# Design review: a minibinder for a bacterial DUF86 protein

The target is a bacterial DUF86 domain-containing protein.

Target sequence: MRRDARAYLWDIQQASDAILRFIAGHDATTFAEDELVYSAVERKFEIIGEALGQLSKADPELAGRIPDMRDIIAFRNVLIHGYAGIEHRRVWDIAQSALPGLRMAVEELLREIAG

The starting binder has 78 residues and three helices: SERARRLRALRELFVDFLYFLSQLEDAYFDRAEEEGDYDEAEVEAAPSEAGNALYGEFLEAVRRYYTEDEIREAQRSL

The two are predicted to dock like this:
Amino acid sequence: MRRDARAYLWDIQQASDAILRFIAGHDATTFAEDELVYSAVERKFEIIGEALGQLSKADPELAGRIPDMRDIIAFRNVLIHGYAGIEHRRVWDIAQSALPGLRMAVEELLREIAG
Amino acid sequence: SERARRLRALRELFVDFLYFLSQLEDAYFDRAEEEGDYDEAEVEAAPSEAGNALYGEFLEAVRRYYTEDEIREAQRSL
Repeated sequence: MRRDARAYLWDIQQASDAILRFIAGHDATTFAEDELVYSAVERKFEIIGEALGQLSKADPELAGRIPDMRDIIAFRNVLIHGYAGIEHRRVWDIAQSALPGLRMAVEELLREIAG
Repeated sequence: SERARRLRALRELFVDFLYFLSQLEDAYFDRAEEEGDYDEAEVEAAPSEAGNALYGEFLEAVRRYYTEDEIREAQRSL
């Protein structure tokens, strides 16, 4: 059970770190115009949302400590199923607003599980 | 403002509904795994069809109370 949660947290951390690397040097405009970069970032958000969904099933208490979890899972639904259409500028906005808190929470949880 | 409050409320309805759809999808796949012997392609297609139908009903309900411009703005904020 703790092994499963650690794996999901690790997946979230790796995907979050990749997004930061992919967007380095961009702004909202250059990001929205770069199909290679926004496609890669969108894929990483799909991975994050899936891992959050699995974490919430495996360990709801740990998942409850992740800020914006429901928003990120909802966003993943938009990406995967296409319900609302996606503006690539919105992908940028979510990366800016959600990743810092997500990364901090995941780092803390991984340290707690390791210790 | 009143408009900002309405848009925040509408955005939260979308978030709640999309999250609900993800939970139904999870329940569907959990049941398929318990059955043990399933066609993966058929199992993966069924949640999308049900989700699309439910999303359409959700939008129809929302249209009773919100304008198309408000709905579009809320969707863009997701």

The site on the target is largely helical, spanning Glu50 to Lys57 and Met69 to His81, along with Arg90, Ile94 and the loop residues Tyr83, Ala84 and Glu87. All structures and binding outcomes here are computational predictions, not measurements.

Each variant adds mutations to the incumbent, the best binder so far, and is compared with it.

## Helix 1 along the central target helix

Variant 1 combines Tyr19Glu and Arg76Gln. Binder Tyr19 rests on target Arg70 and Ile73, while binder Arg76, in helix 3, forms a salt bridge with target Glu87. The modelled interface deteriorates sharply, and the binder has no reliable placement. Trading an aromatic ring for a charge beside Ile73 may be costly, as may giving up the salt bridge.

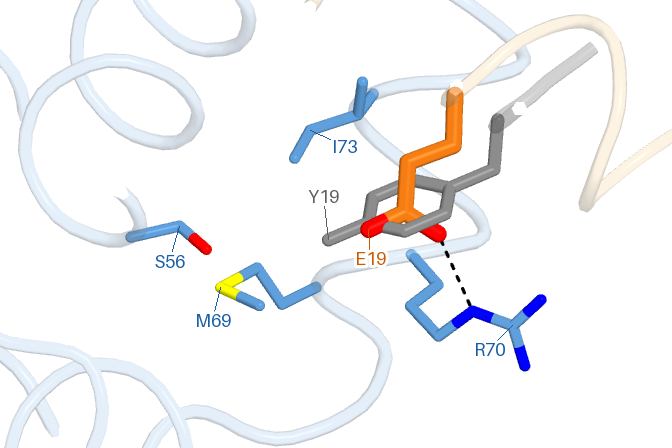
Tyr19Glu, with the old side chain in gray, the new one in orange, and target Ser56, Met69, Arg70 and Ile73 in blue. These views use one predicted model apiece and draw its polar contacts as dashes; the discussion ignores those that don't recur across predictions.

Variant 2 carries Asp16Glu, Tyr19Phe and Tyr55His. Binder Asp16 pairs with target Arg70, which Tyr19 also touches, and Tyr55 in helix 2 lies against target Tyr83. The modelled interface deteriorates greatly, leaving no dependable pose. These are fairly conservative substitutions, so at least one position seems sensitive to exact length or polarity.

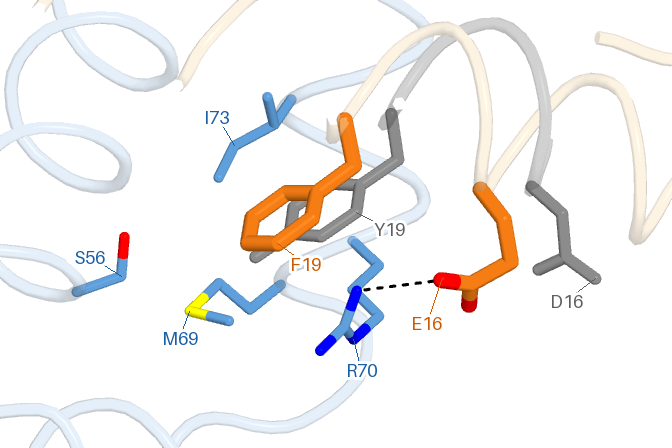
Tyr19Phe and Asp16Glu beside target Ser56, Met69, Arg70 and Ile73.

Variant 3 introduces Arg11Ala, Asp16Ala and Leu18Glu. Binder Arg11 and Asp16 form salt bridges with target Asp71 and Arg70, and Leu18 nestles among target Ala74, Asn77 and Tyr83. A large deterioration of the modelled interface follows. The pose is uncertain, plausibly because two charge pairs vanish while a carboxylate enters a spot suited to hydrocarbon.

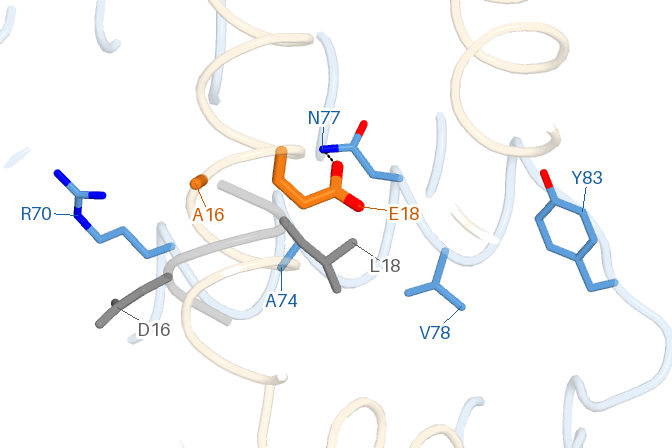
Leu18Glu and Asp16Ala with target Arg70, Ala74, Asn77 and Tyr83.

In variant 4, Arg11Pro and Glu25Asn replace the salt-bridge partners of target Asp71 and Arg76. The modelled interface deteriorates severely, and no new contacts can be trusted. Besides removing a charge, proline lacks the backbone amide hydrogen that helices rely on and could distort helix 1.

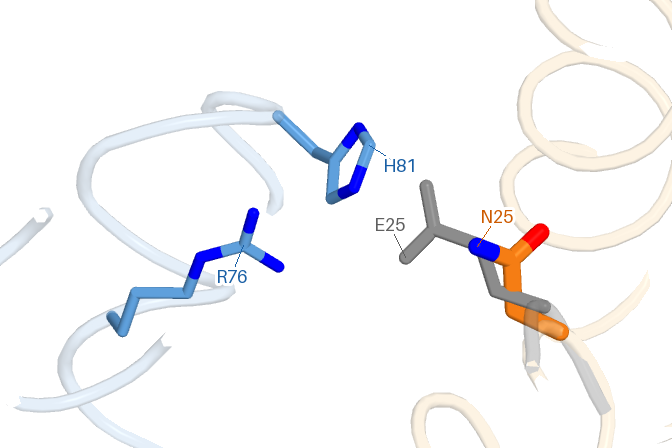
Glu25Asn near target Arg76 and His81.

Variant 5 brings together Val15Ile, Leu21Gly and Arg76Tyr. Binder Val15 touches target Arg70 and Asp71, Leu21 meets target Tyr83, and binder Arg76 pairs with target Glu87. The modelled interface deteriorates, with no settled pose. Glycine removes a packing side chain and tends to loosen helices, which makes it one suspect among the three.

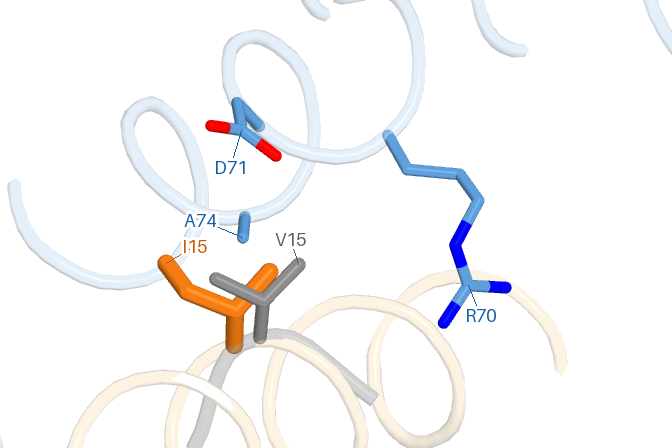
Val15Ile next to target Arg70, Asp71 and Ala74.

## The middle and far end of helix 1

Variant 6 makes Glu25Val and Asp30Gln, neutralizing the acids that pair with target Arg76 and Lys57. The modelled interface deteriorates markedly, and the binder's position becomes unclear. These basic target residues probably favor negative partners, although the two losses cannot be separated.

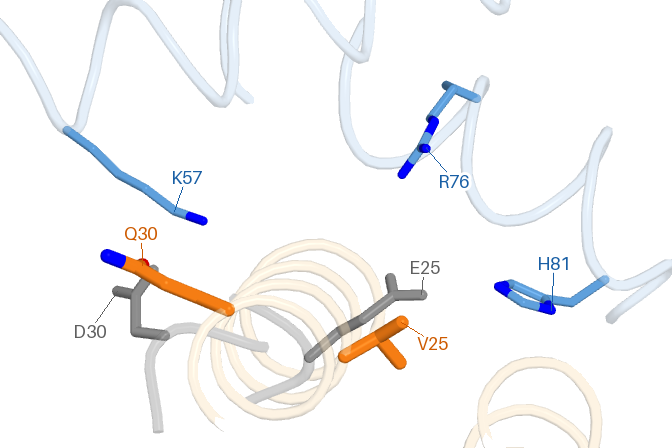
Glu25Val and Asp30Gln with target Lys57, Arg76 and His81.

Variant 7 contains Leu18Phe, Asp26Glu and Val62Leu. Binder Leu18 sits against target Ala74, Asn77 and Tyr83, Asp26 grazes target Gly53, and Val62 has no persistent contact. The modelled interface is essentially unchanged, so the incumbent stays. Phe18 additionally reaches target Val78, and Glu26 lies along target Gly53, Gln54 and Lys57, while binder Arg76 loses its packing against target Glu87. Positions 18 and 26 appear to have room for larger side chains.

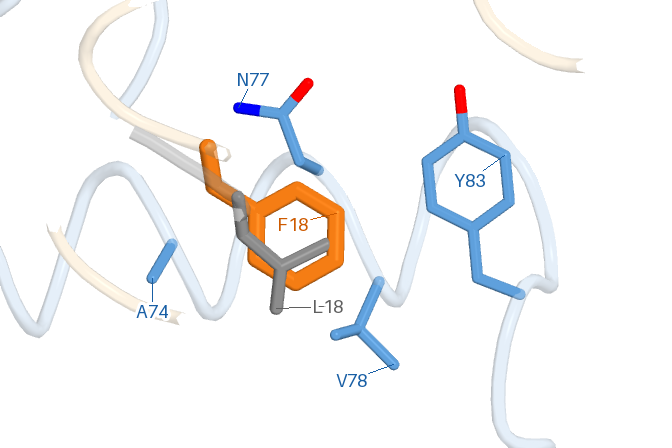
Leu18Phe among target Ala74, Asn77, Val78 and Tyr83.

Variant 8 pairs Tyr19Arg with Gln23Asp. Binder Tyr19 covers target Arg70 and Ile73, whereas Gln23 has no regular partner. The modelled interface deteriorates steeply, and no credible pose emerges. Arginine would replace the ring with a positive charge beside target Arg70, a likely mismatch.

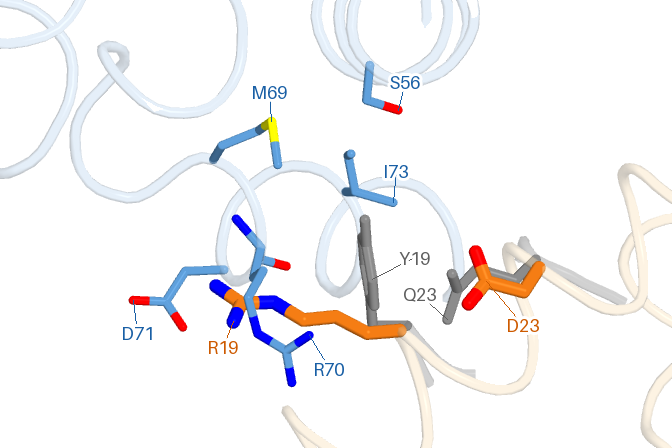
Tyr19Arg and Gln23Asp, superimposed on the incumbent's pose, with target Ser56, Arg70 and Ile73.

Variant 9 consists of Ser22Thr, Gly51Ile and Tyr55Leu. Binder Ser22 brushes target Ile73 and Asn77; Gly51 lightly touches target Tyr83, and Tyr55 leans on it. The modelled interface deteriorates, and its geometry is unresolved. A branched side chain at 51 may crowd Tyr83, while position 55 may miss its ring.

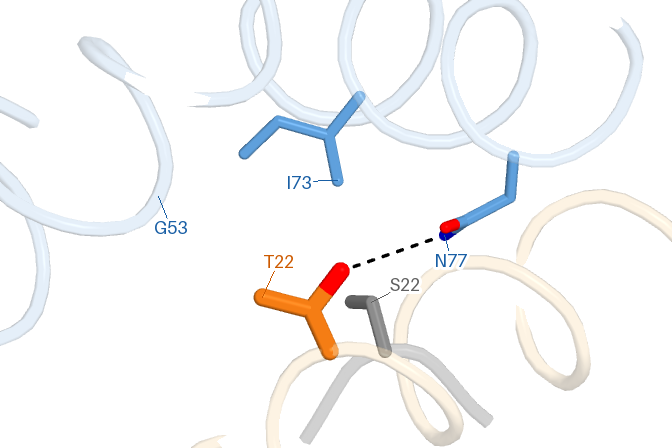
Ser22Thr beside target Gly53, Ile73 and Asn77.

Variant 10 applies Val15Met and Ser22Ile. The binder's valine contacts target Arg70 and Asp71, and its serine just reaches target Ile73 and Asn77. The modelled interface deteriorates heavily. With no dependable pose the cause is uncertain, but either larger side chain could hold the helices apart.

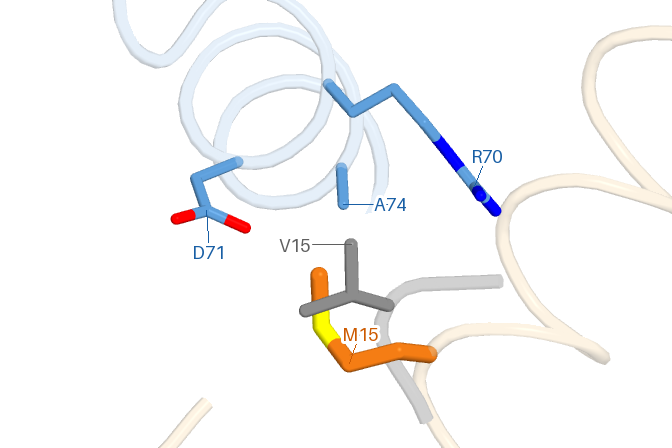
Val15Met with target Arg70, Asp71 and Ala74.

Variant 11 combines Ser22Thr, Asp26Phe and Ala53Glu. Binder Ser22 skims target Ile73 and Asn77, Asp26 skims target Gly53, and binder Ala53 makes no lasting contact. The modelled interface improves, and all three mutations pass into the new incumbent.

Thr22 presses on target Ile73 and hydrogen-bonds to Asn77, while Phe26 spreads over target Glu50, Gly53, Gln54 and Lys57. Binder Glu53 finds no steady partner, but Gln23 gains a hydrogen bond to target Ser56, and Tyr55 one to the target Tyr83 backbone. The target's glycine probably leaves a flat surface that suits a ring, and threonine offers a hydroxyl that isoleucine lacks. Ser22Thr also appears in variant 9, however, so it does not guarantee a gain.

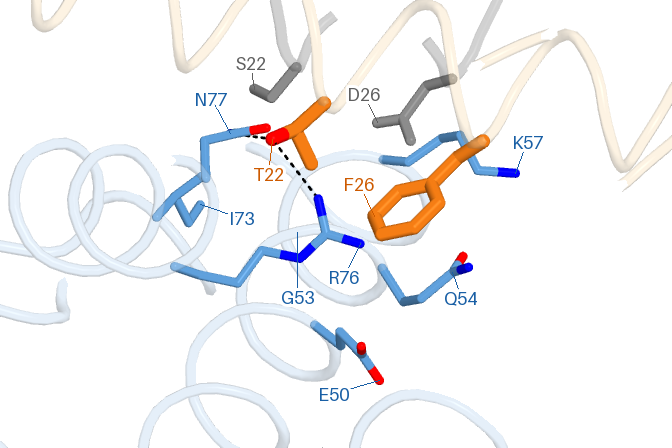
Asp26Phe and Ser22Thr with target Glu50, Gly53, Gln54, Lys57, Ile73 and Asn77.

## Target His81, the Tyr83 loop and the Lys57 patch

Variant 12 introduces Pro47Phe, Ser48His and Gln75Lys. Binder Pro47 has no consistent contact, Ser48 grazes target His81, and Gln75 rests on target Ala84. The modelled interface improves, making this the incumbent.

Phe47 and His48 both settle against target His81, with His48 also hydrogen-bonding to it, and Lys75 bonds to the backbone of target Tyr83. Binder Phe17 and Asn52 gain contacts with Tyr83 as Leu18 leaves it, and contacts with target Met69 and Ser56 lapse. Aromatic packing around His81 plausibly anchors helix 2, though no mutation is tested alone.

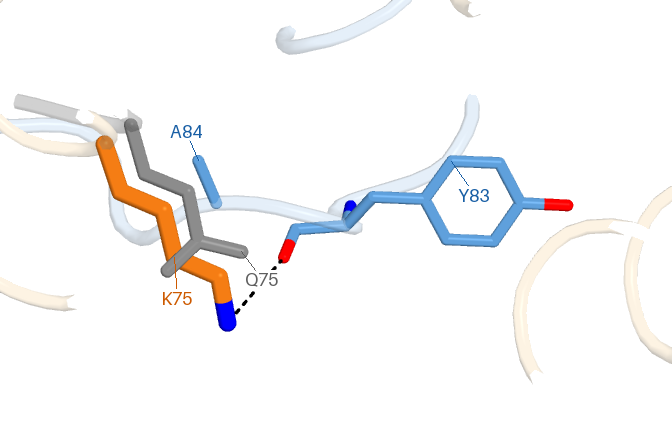
Gln75Lys beside target Tyr83 and Ala84.

Variant 13 carries Asp30Gln and Asn52Val. Binder Asp30 pairs with target Lys57, and Asn52 hydrogen-bonds to target Tyr83. The modelled interface deteriorates sharply. Gln30 holds Lys57 by a hydrogen bond in place of the salt bridge, and Val52 scarcely reaches Tyr83. Target His81 also loses the Phe47 packing and the His48 hydrogen bond. A polar residue at 52 may help position this whole patch, although the lost charge could matter too.

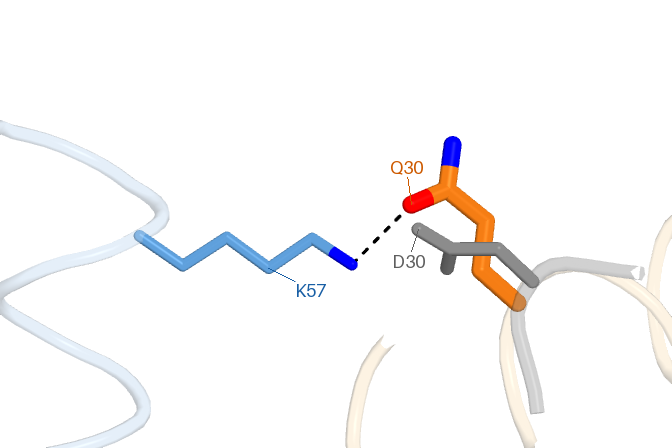
Asp30Gln facing target Lys57.

Variant 14 makes Glu25Phe, Phe26Leu and Lys75Leu. Binder Glu25 pairs with target Arg76, Phe26 covers target Gly53, Gln54 and Lys57, and Lys75 engages target Tyr83 and Ala84. The modelled interface deteriorates greatly, without a reliable pose. Giving up a salt bridge, a flat ring and a hydrogen-bond donor probably costs more than the new hydrophobic groups can return.

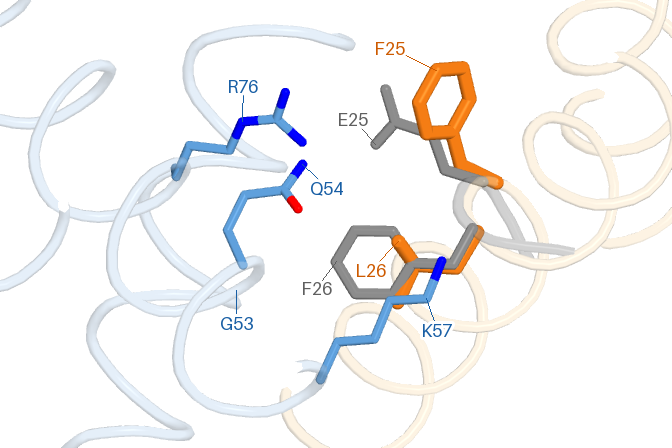
Phe26Leu and Glu25Phe, superimposed on the incumbent's pose, with target Gly53, Gln54, Lys57 and Arg76.

Variant 15 pairs Gly51Ala with Asn52Asp. Both binder residues make backbone hydrogen bonds to target Tyr83, and the Asn52 side chain bonds to it as well. The modelled interface improves, and both mutations join the incumbent. The hydrogen bonds persist, and binder Leu21 now reaches target His81. The contacts explain little here; alanine may steady helix 2 while aspartate preserves asparagine's shape.

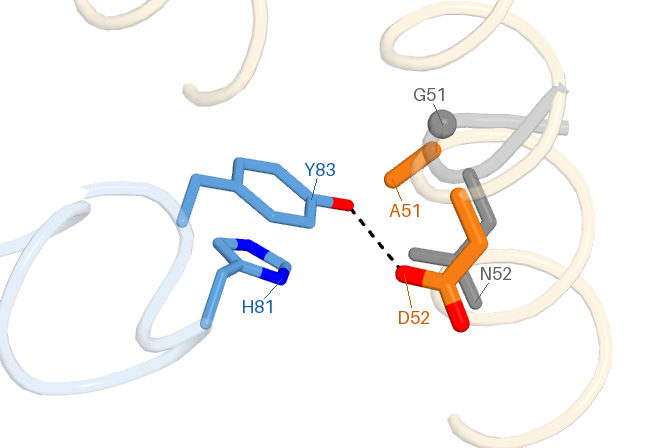
Asn52Asp and Gly51Ala near target His81 and Tyr83.

## The ends of helix 1 and the face of helix 2

Variant 16 contains Phe26Glu and His48Ser. Binder Phe26 lies across target Gly53, Gln54 and Lys57, and His48 touches and hydrogen-bonds to target His81. A severe deterioration of the modelled interface results. Glu26 keeps only Lys57, Ser48 hardly meets His81, and binder Leu21 loses its contact there. Glu26 is tolerated in variant 7, and Ser48 is the starting residue, so the likely cost is lost ring contacts rather than a clash.

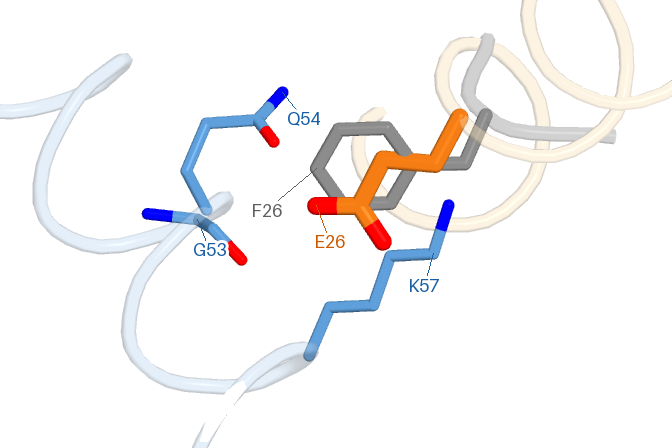
Phe26Glu with target Gly53, Gln54 and Lys57.

Variant 17 applies Arg11Trp and Tyr55Met. Binder Arg11 pairs with target Asp71 while sitting near the like-charged target Arg90; Tyr55 lies against target Tyr83 and bonds to its backbone. The modelled interface deteriorates markedly. Trp11 and Met55 still touch Asp71 and Tyr83, but the salt bridge and hydrogen bond are gone. Binder Phe17 leaves target Tyr83 and Leu21 leaves target His81, while new hydrogen bonds form to target Ser56. Packing alone seems a poor substitute at one or both mutated positions.

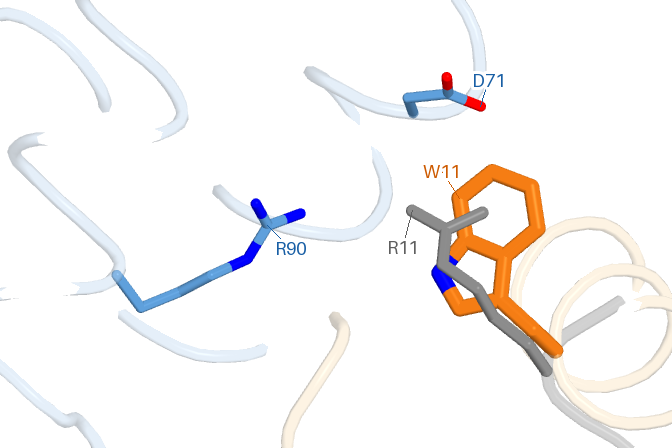
Arg11Trp near target Asp71 and Arg90.

## The whole interface

The best design is variant 15, whose modelled interface improves greatly on the start. It carries Ser22Thr, Asp26Phe, Pro47Phe, Ser48His, Gly51Ala, Asn52Asp, Ala53Glu and Gln75Lys.

Final sequence: SERARRLRALRELFVDFLYFLTQLEFAYFDRAEEEGDYDEAEVEAAFHEAADELYGEFLEAVRRYYTEDEIREAKRSL

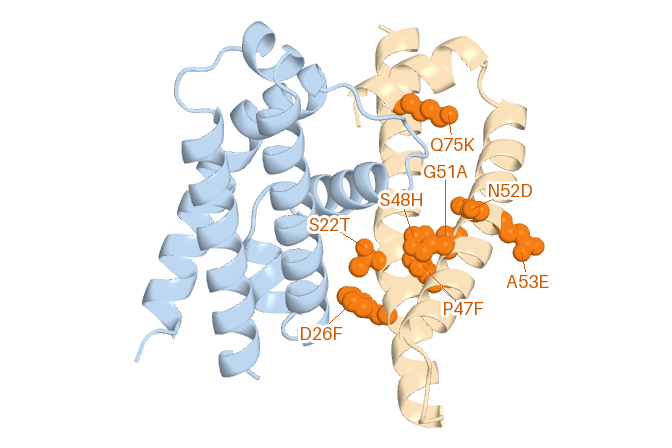
The final complex, with the target in pale blue, the binder in pale orange and side chains that differ from the start as orange spheres.

On helix 1, the predictions favor a hydrophobic stripe: Val15, Leu18 and Tyr19 against target Arg70, Ile73, Ala74 and Asn77, a small hydroxyl-bearing residue at 22, and an aromatic ring at 26 over target Gly53. Complementary charges border it, with binder Arg11, Asp16, Glu25 and Asp30 facing target Asp71, Arg70, Arg76 and Lys57, respectively.

On helix 2, they favor rings at 47 and 48 against target His81. Around target Tyr83 they favor a small residue at 51, a short polar one at 52 and tyrosine at 55, supported by binder Phe17 and Leu21.

They disfavor removing the helix 1 salt bridges, placing charges at 18 or 19, adding bulk at 15, using isoleucine at 22 or 51, and putting proline or glycine into helix 1. Every variant changes several residues at once, so these preferences for individual positions remain inferences about predicted binding.